# Minibinder replacements against cytochrome-b5 reductase

The target was cytochrome-b5 reductase from Pentapetalae, possibly a single domain of it.

Target sequence: NVPNTPCVFLGCLDPEKFKDFKLVKRTQLSHNVAKFKFALPTPTSVLGLPIGQHISCRGKDSLNEDVVKPYTPTTLDSDVGYFELVIKMYPQGRMSQHFQVMCEGDYLAVKGPK

Starting binder sequence: QNSFFGLSSEEIEKELKKMLKILKKIGIDSEIREYMRELFKEAKKDPKKYLQAYRLFDSLVWQDKED

Folding the sequences together gives this model.
Amino acid sequence: NVPNTPCVFLGCLDPEKFKDFKLVKRTQLSHNVAKFKFALPTPTSVLGLPIGQHISCRGKDSLNEDVVKPYTPTTLDSDVGYFELVIKMYPQGRMSQHFQVMCEGDYLAVKGPK
Amino acid sequence: QNSFFGLSSEEIEKELKKMLKILKKIGIDSEIREYMRELFKEAKKDPKKYLQAYRLFDSLVWQDKED
């Protein structure tokens, strides 16, 4: 996933396998939308997600079964050291069920870019 | 200026109006729509904010389609 600039380096993502990222802050934006901030391995790490692409997130639904759903972070690669997801919670959404119960310190499995 | 993205300030405002209309139609809360307006206001000084607003819009629309 090399963009059209010669100096862009590969980031923390792997298009072939899930990597775990730690939830460091959850902020409620409205009654059913929250912002989730995830740490990258170092304070200067870059996620490596080109504009127009997304990541695949893996979680557990209310029956403890795996679910995978695409998401687009709202942060940019210029936001070093972290990425953020803004998630609307759908009561029947299986991946939403995962995010609803995530606490700071929990991990999210992420693969991409896609 | 906004030439970095190939869009004028006028074009950016037109995009904001389109995005807000779509978000309202799919039931996104007014707090989130106001947050997007604030990002667009700041985008006149910081093009990063326009990209963030675009990504927020895209994320919410795709979540609605996939859930």

All structures and binding outcomes here were computed, and no affinity measurement backs them.

## Round 1: Ile26Leu

Ile26Leu left predicted affinity essentially unchanged. In the binder's first helix, Ile26 only grazed the target's Lys88, while leucine formed a backbone hydrogen bond to it. That bond brought no evident benefit, and the starting design remained the template, the best design so far.

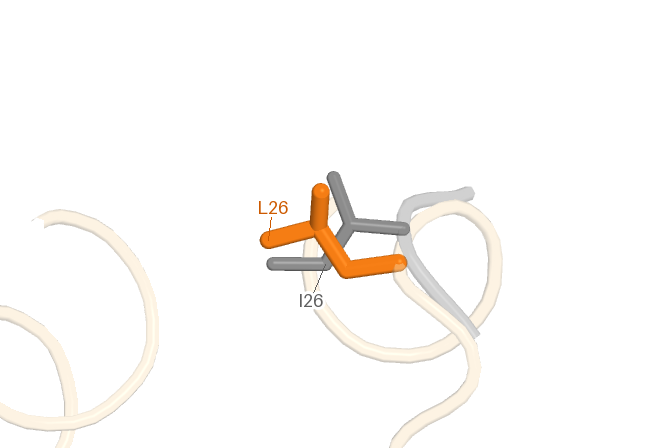
Ile26Leu is shown with the old side chain gray and the new one orange; target residues, blue in these close-ups, are too distant to appear here. Each close-up shows one of several predicted models, with close polar atoms joined by dashes; some don't hold up in repeat predictions, and the text doesn't count them.

## Round 2: Lys48Tyr

Lys48Tyr scored level with the template and was not kept. Both side chains, in the binder's third helix, rested against the target's Leu76. Lysine's aliphatic stem apparently covered that leucine as usefully as an aromatic ring did.

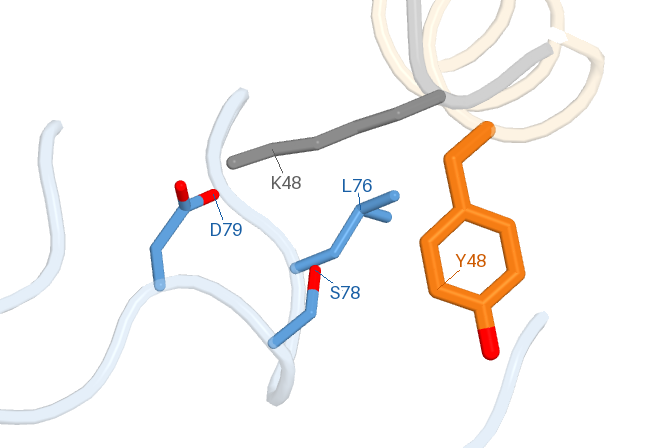
Lys48Tyr is shown with target residues Leu76, Ser78 and Asp79.

## Round 3: Trp62Met and Glu66Asn

Together, Trp62Met and Glu66Asn were predicted to strengthen binding, and this design became the template. Both lay in helix 3. Trp62 had made no consistent contact, whereas methionine settled against the target's His54, Pro70 and Tyr71. Glu66 had leaned on target Lys69; asparagine made a backbone hydrogen bond to it and touched Pro70. Binder Gln52 also gained a hydrogen bond to target Asp79.

Flexible methionine may have fitted among those rings better than a rigid indole, but neither replacement was tested alone, so the credit belongs to the pair.

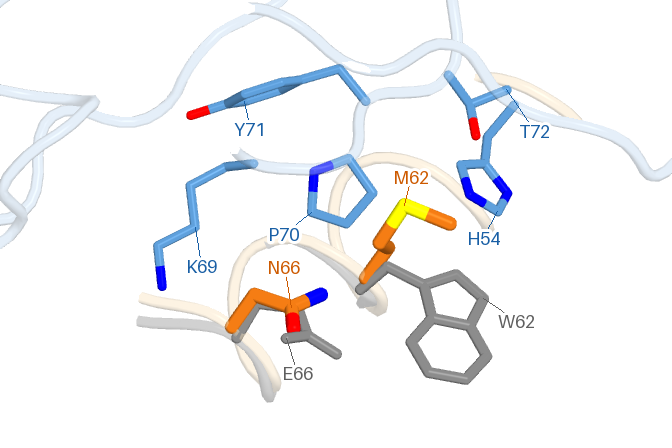
Trp62Met and Glu66Asn are shown with target residues His54, Lys69, Pro70 and Tyr71.

## Round 4: Ile26Gly and Leu51Phe

Ile26Gly with Leu51Phe produced a large predicted loss and was discarded. Glycine gave up the faint contact with target Lys88. In helix 3, phenylalanine kept leucine's contact with target Leu76 and also reached Ile51, while binder Asp64 gained a hydrogen bond to target Tyr90. These contacts do not explain the loss. Glycine could have destabilized helix 1, although the larger ring might also have been responsible.

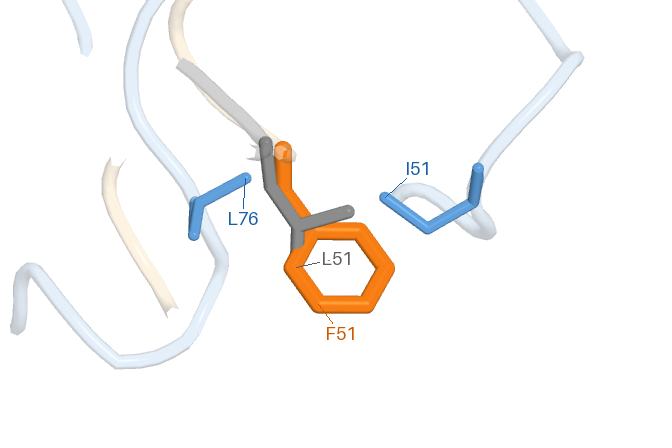
Leu51Phe is shown with target residues Ile51 and Leu76.

## Round 5: Arg55Tyr

Arg55Tyr ranked alongside the template, which stayed in place. Arginine, in helix 3, had hydrogen-bonded to the target backbone at Leu49 and Thr75 and lain against Leu49, Thr72, Thr74 and Leu76. Tyrosine retained only the packing with Thr74 and Leu76. New hydrogen bonds from binder Asp58 to target Thr72 and binder Asp67 to target Ser96 may have compensated, or covering that patch may have been enough.

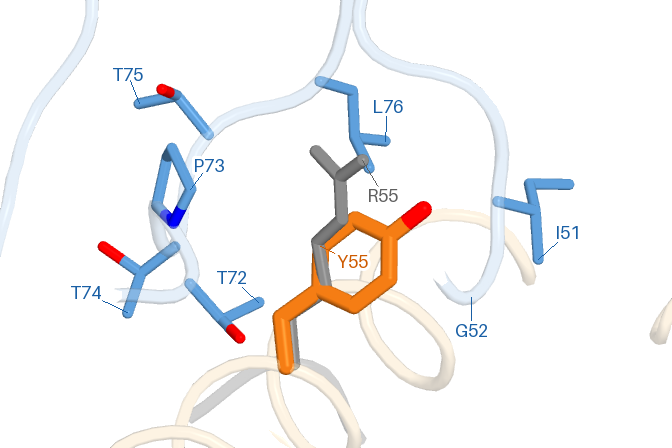
Arg55Tyr is shown with target residues Ile51, Thr72, Thr74, Thr75 and Leu76.

## Round 6: Ile28Trp and Glu31Met

Predicted affinity was far lower with Ile28Trp and Glu31Met, so both were dropped. The binder's loop residue Ile28 had only brushed target Lys88; tryptophan pressed against it and Val33. In helix 2, methionine added target Leu29 to glutamate's contact with Ser30. Binder Arg55 and Asp58 gained contacts too, but binder Ile32 lost target Ser30. The added bulk may have disturbed the fit against this target strand, though neither replacement can be singled out.

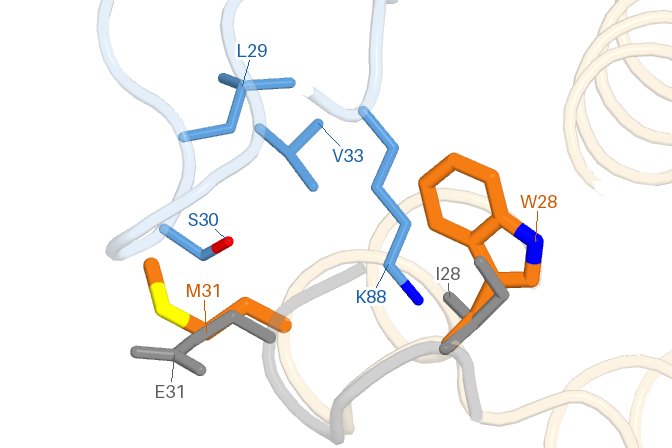
Ile28Trp and Glu31Met are shown with target residues Leu29, Ser30, Val33 and Lys88.

## Round 7: Ile26Lys and Leu56Tyr

The design carrying Ile26Lys and Leu56Tyr scored far below the template and was set aside. Lys26 lost isoleucine's marginal contact with target Lys88, while Tyr56, in helix 3, met target Thr74 and Val86 just as leucine had. Binder Gln52 and Asp64 lost hydrogen bonds to target Asp79 and Tyr90, although binder Arg55, Asp58 and Asp67 gained contacts. A positive charge near Lys88 or crowding at position 56 could each have been costly.

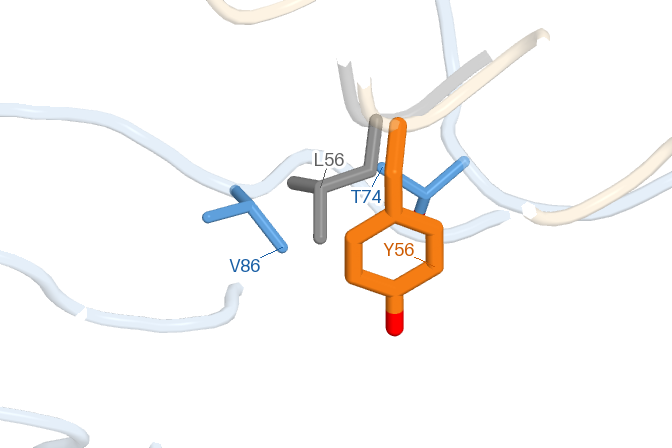
Leu56Tyr is shown with target residues Thr74 and Val86.

## Round 8: Arg55Met

Arg55Met made no appreciable difference to predicted binding, and arginine was retained. Like tyrosine, methionine lost the hydrogen bonds to the target backbone but still covered Thr74 and Leu76. No new contacts appeared elsewhere this time, suggesting that a sizeable side chain over this patch sufficed in this template, even without a charge.

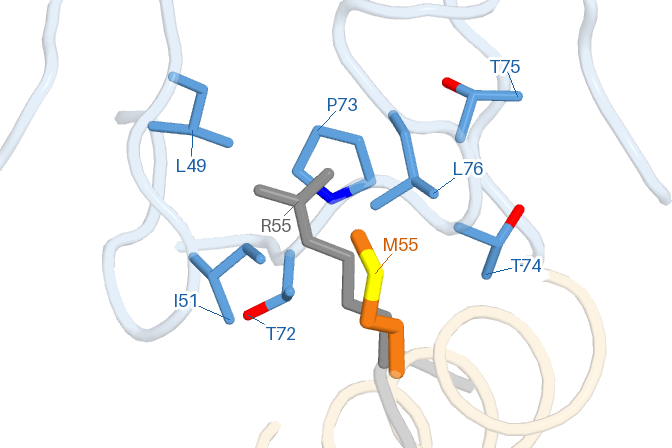
Arg55Met is shown with target residues Leu49, Thr72, Thr74, Thr75 and Leu76.

## Round 9: Ser59Asn

Ser59Asn ranked better and was carried into the template. Serine, in helix 3, had touched target Thr72 and hydrogen-bonded to its backbone. Asparagine kept both interactions and also bonded to the backbone of Val86. Its longer amide, able to both donate and accept hydrogen bonds, probably helped by bridging these separate stretches of the target.

Nearby, binder Tyr54 and Arg55 came against target Ile51, and Arg55 also reached Pro73. The bond from binder Gln52 to target Asp79 disappeared.

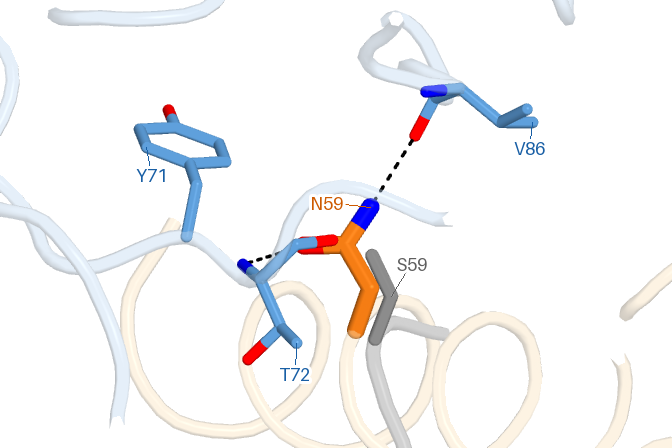
Ser59Asn is shown with target residues Tyr71, Thr72 and Val86.

## Round 10: Leu51Asn

With Leu51Asn, predicted affinity held steady, and the template kept leucine. Both residues contacted the target's Ile51 and Leu76. That a polar amide could serve beside these hydrophobic residues suggests the position contributed little through burial.

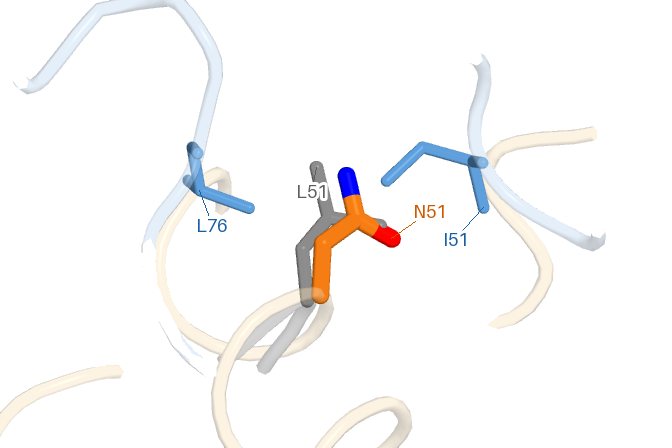
Leu51Asn is shown with target residues Ile51 and Leu76.

## Round 11: Leu60Lys

Leu60Lys was predicted to weaken binding sharply and was rejected. Leucine, in helix 3, had only skimmed target Tyr90, and lysine made similarly faint contact with Val86, Lys88 and Tyr90. Binder Gln63 gained packing with Tyr90 but lost its hydrogen bond to the Val86 backbone. Binder Arg55 lost its bond to the target's Pro50 backbone, and binder Ile32 left target Leu29.

These scattered changes suggest that Leu60 supported the binder's shape or seating. Repulsion from target Lys88 may have added to the cost.

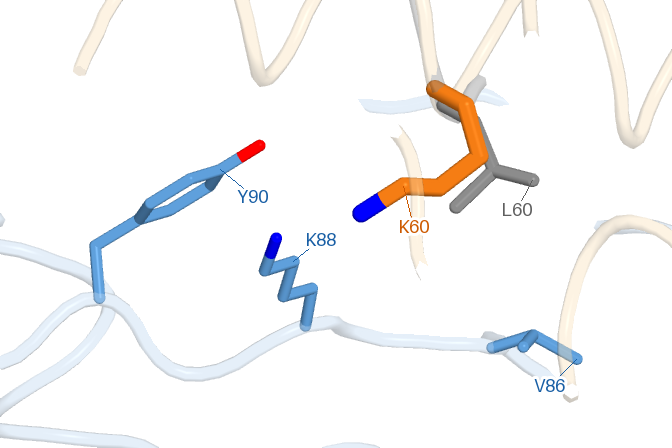
Leu60Lys is shown with target residues Val86, Lys88 and Tyr90.

## Round 12: Asp67Gln

Asp67Gln gave a predicted gain and joined the template. At the binder's C-terminus, aspartate had touched target Tyr90 and Gly93 and hydrogen-bonded to Ser96. Glutamine kept only Tyr90, while binder Tyr54 and Gln63 lost contact with target Ile51 and Ile87, respectively. The contacts therefore do not account for the gain. One possibility is that a neutral amide was easier to shield from water than a carboxylate.

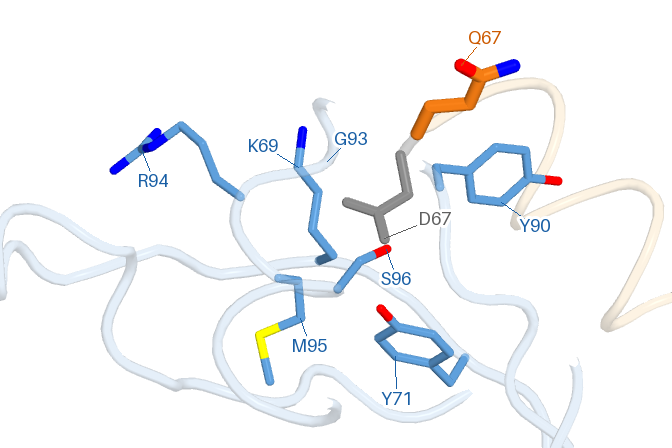
Asp67Gln is shown with target residues Tyr90, Gly93 and Ser96.

## Round 13: Glu31Pro and Phe40Tyr

Glu31Pro with Phe40Tyr scored on a par with the template, and neither was adopted. Proline touched target Ser30 as glutamate had, and position 40, also in helix 2, made no lasting target contact with either ring. The interface at both positions was effectively the same.

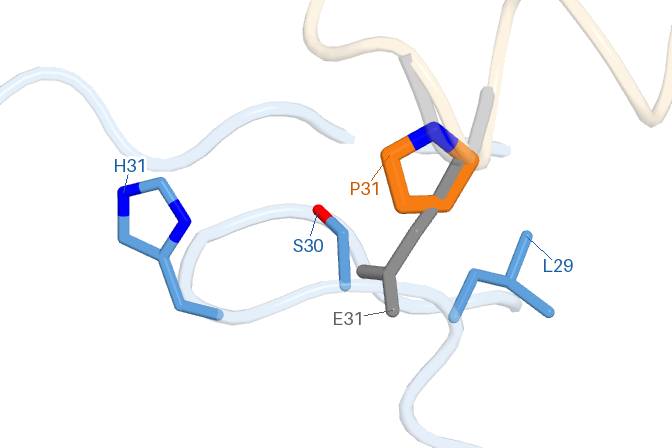
Glu31Pro is shown with target residues Leu29, Ser30 and His31.

## Round 14: Phe4Val

Phe4Val brought neither a predicted gain nor a loss, so the template stood. Neither side chain engaged the target from the binder's N-terminal loop, which probably explains why shrinking it mattered so little.

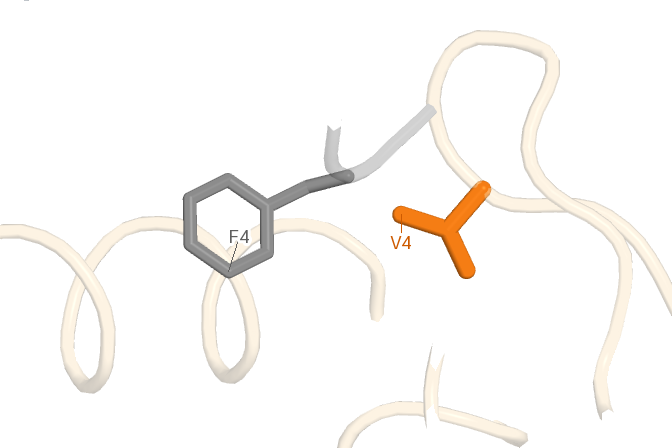
Phe4Val is shown with the old binder laid onto the new pose and no target residue near enough to draw.

## Round 15: Glu31Pro

On its own, Glu31Pro again ranked even with the template and was not retained. The contact with target Ser30 persisted, so it apparently did not need glutamate's charge. Proline is often tolerated near the start of a helix, where this residue sat.

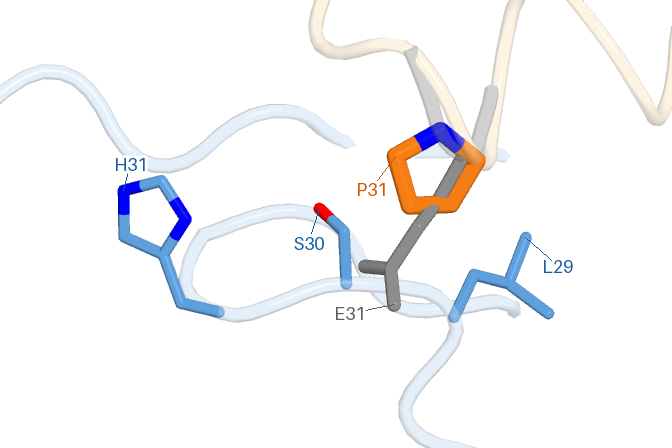
Glu31Pro is shown with target residues Leu29, Ser30 and His31.

## Round 16: Arg55Ala

Arg55Ala lowered predicted affinity, and arginine stayed. In this template, arginine hydrogen-bonded to the target backbone at Leu49, Pro50 and Thr75 and stretched across Leu49, Ile51, Thr72, Pro73, Thr74 and Leu76. Alanine only grazed Thr72, Pro73 and Thr74. Since tyrosine and methionine had been tolerated without those bonds, albeit in an earlier template, lost surface coverage was the likelier cause.

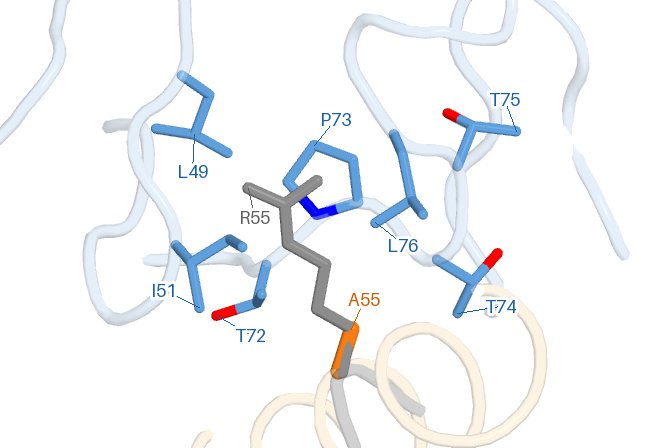
Arg55Ala is shown with target residues Leu49, Ile51, Thr72, Pro73, Thr74 and Leu76.

## Round 17: Ile22Val

Predicted binding was about the same after Ile22Val, which was not kept. This helix 1 position made no regular target contact with either residue, and the binder seemingly absorbed the slightly smaller side chain.

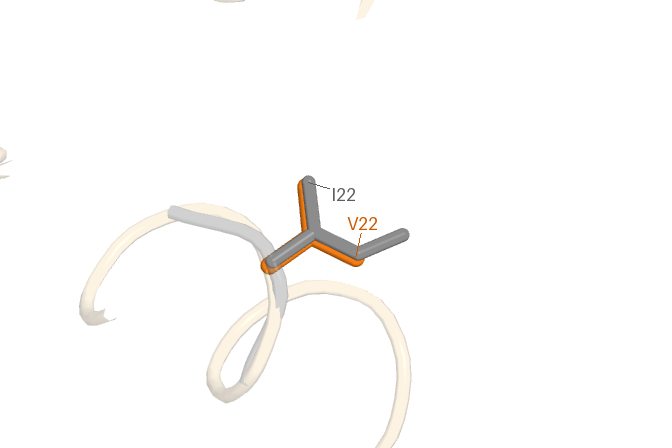
Ile22Val is shown with no target residue close enough to draw.

## Round 18: Leu56Pro and Asn66Leu

Leu56Pro with Asn66Leu ranked far worse and was discarded. Leu56 had nestled against target Thr74 and Val86, and Asn66 had contacted target Lys69 and Pro70. The new binder could not be placed reliably, so its contacts are unknown. A proline in mid-helix breaks backbone hydrogen bonding and plausibly distorted helix 3, but its effect was not separated from that of Asn66Leu.

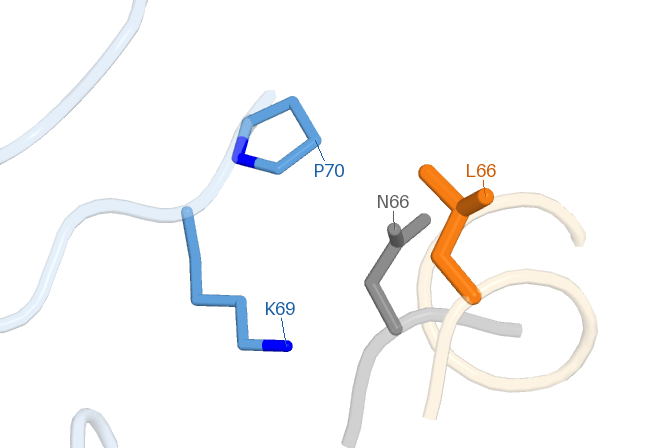
Asn66Leu is shown with target residues Lys69 and Pro70.

## The resulting design

The best design came from round 12 and carried Ser59Asn, Trp62Met, Glu66Asn and Asp67Gln. It ranked far better than the start, with a confidently predicted interface.

Final binder sequence: QNSFFGLSSEEIEKELKKMLKILKKIGIDSEIREYMRELFKEAKKDPKKYLQAYRLFDNLVMQDKNQ

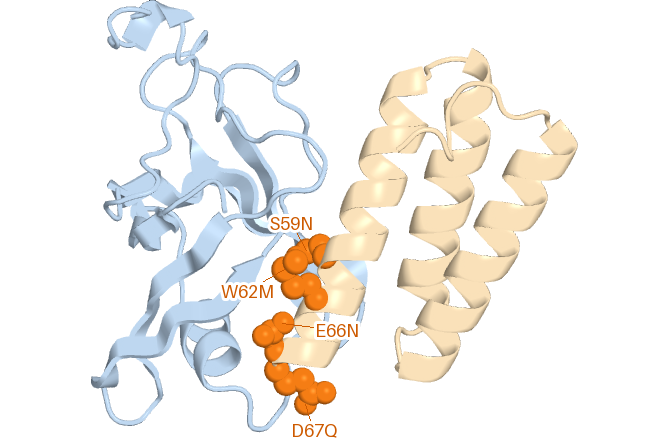
The final complex is shown with the target pale blue, the binder pale orange and the side chains that differ from the start as orange spheres.

## What this target wants from a binder

The predictions favored an intact helix 3 lying along target residues Lys69 to Leu76 and reaching Val86 to Tyr90. Binder position 55 needed a substantial side chain over target Thr74 and Leu76, with arginine, methionine and tyrosine all serving. Asparagine at 59 suited the target backbone at Thr72 and Val86. Methionine at 62 and asparagine at 66 were favored as a pair around target Pro70, and glutamine was preferred to aspartate at 67, beside Tyr90.

The modelled interface also used binder Leu56 against target Thr74 and Val86, Asp58 and Gln63 for hydrogen bonds, and Asp29 and Ile32 around target Ser30. Binder positions 4, 22, 31, 48 and 51 each tolerated a single replacement without predicted benefit.

The predictions argued most directly against alanine at binder position 55 and lysine at 60. Glycine or lysine at 26, tryptophan at 28, methionine at 31, phenylalanine at 51, tyrosine or proline at 56 and leucine at 66 appeared only in unfavorable pairs, so each remains an individual suspect without proof. Extra contacts alone were a poor guide, and the predicted gains all came from reshaping the C-terminal part of helix 3 and the residue just beyond it.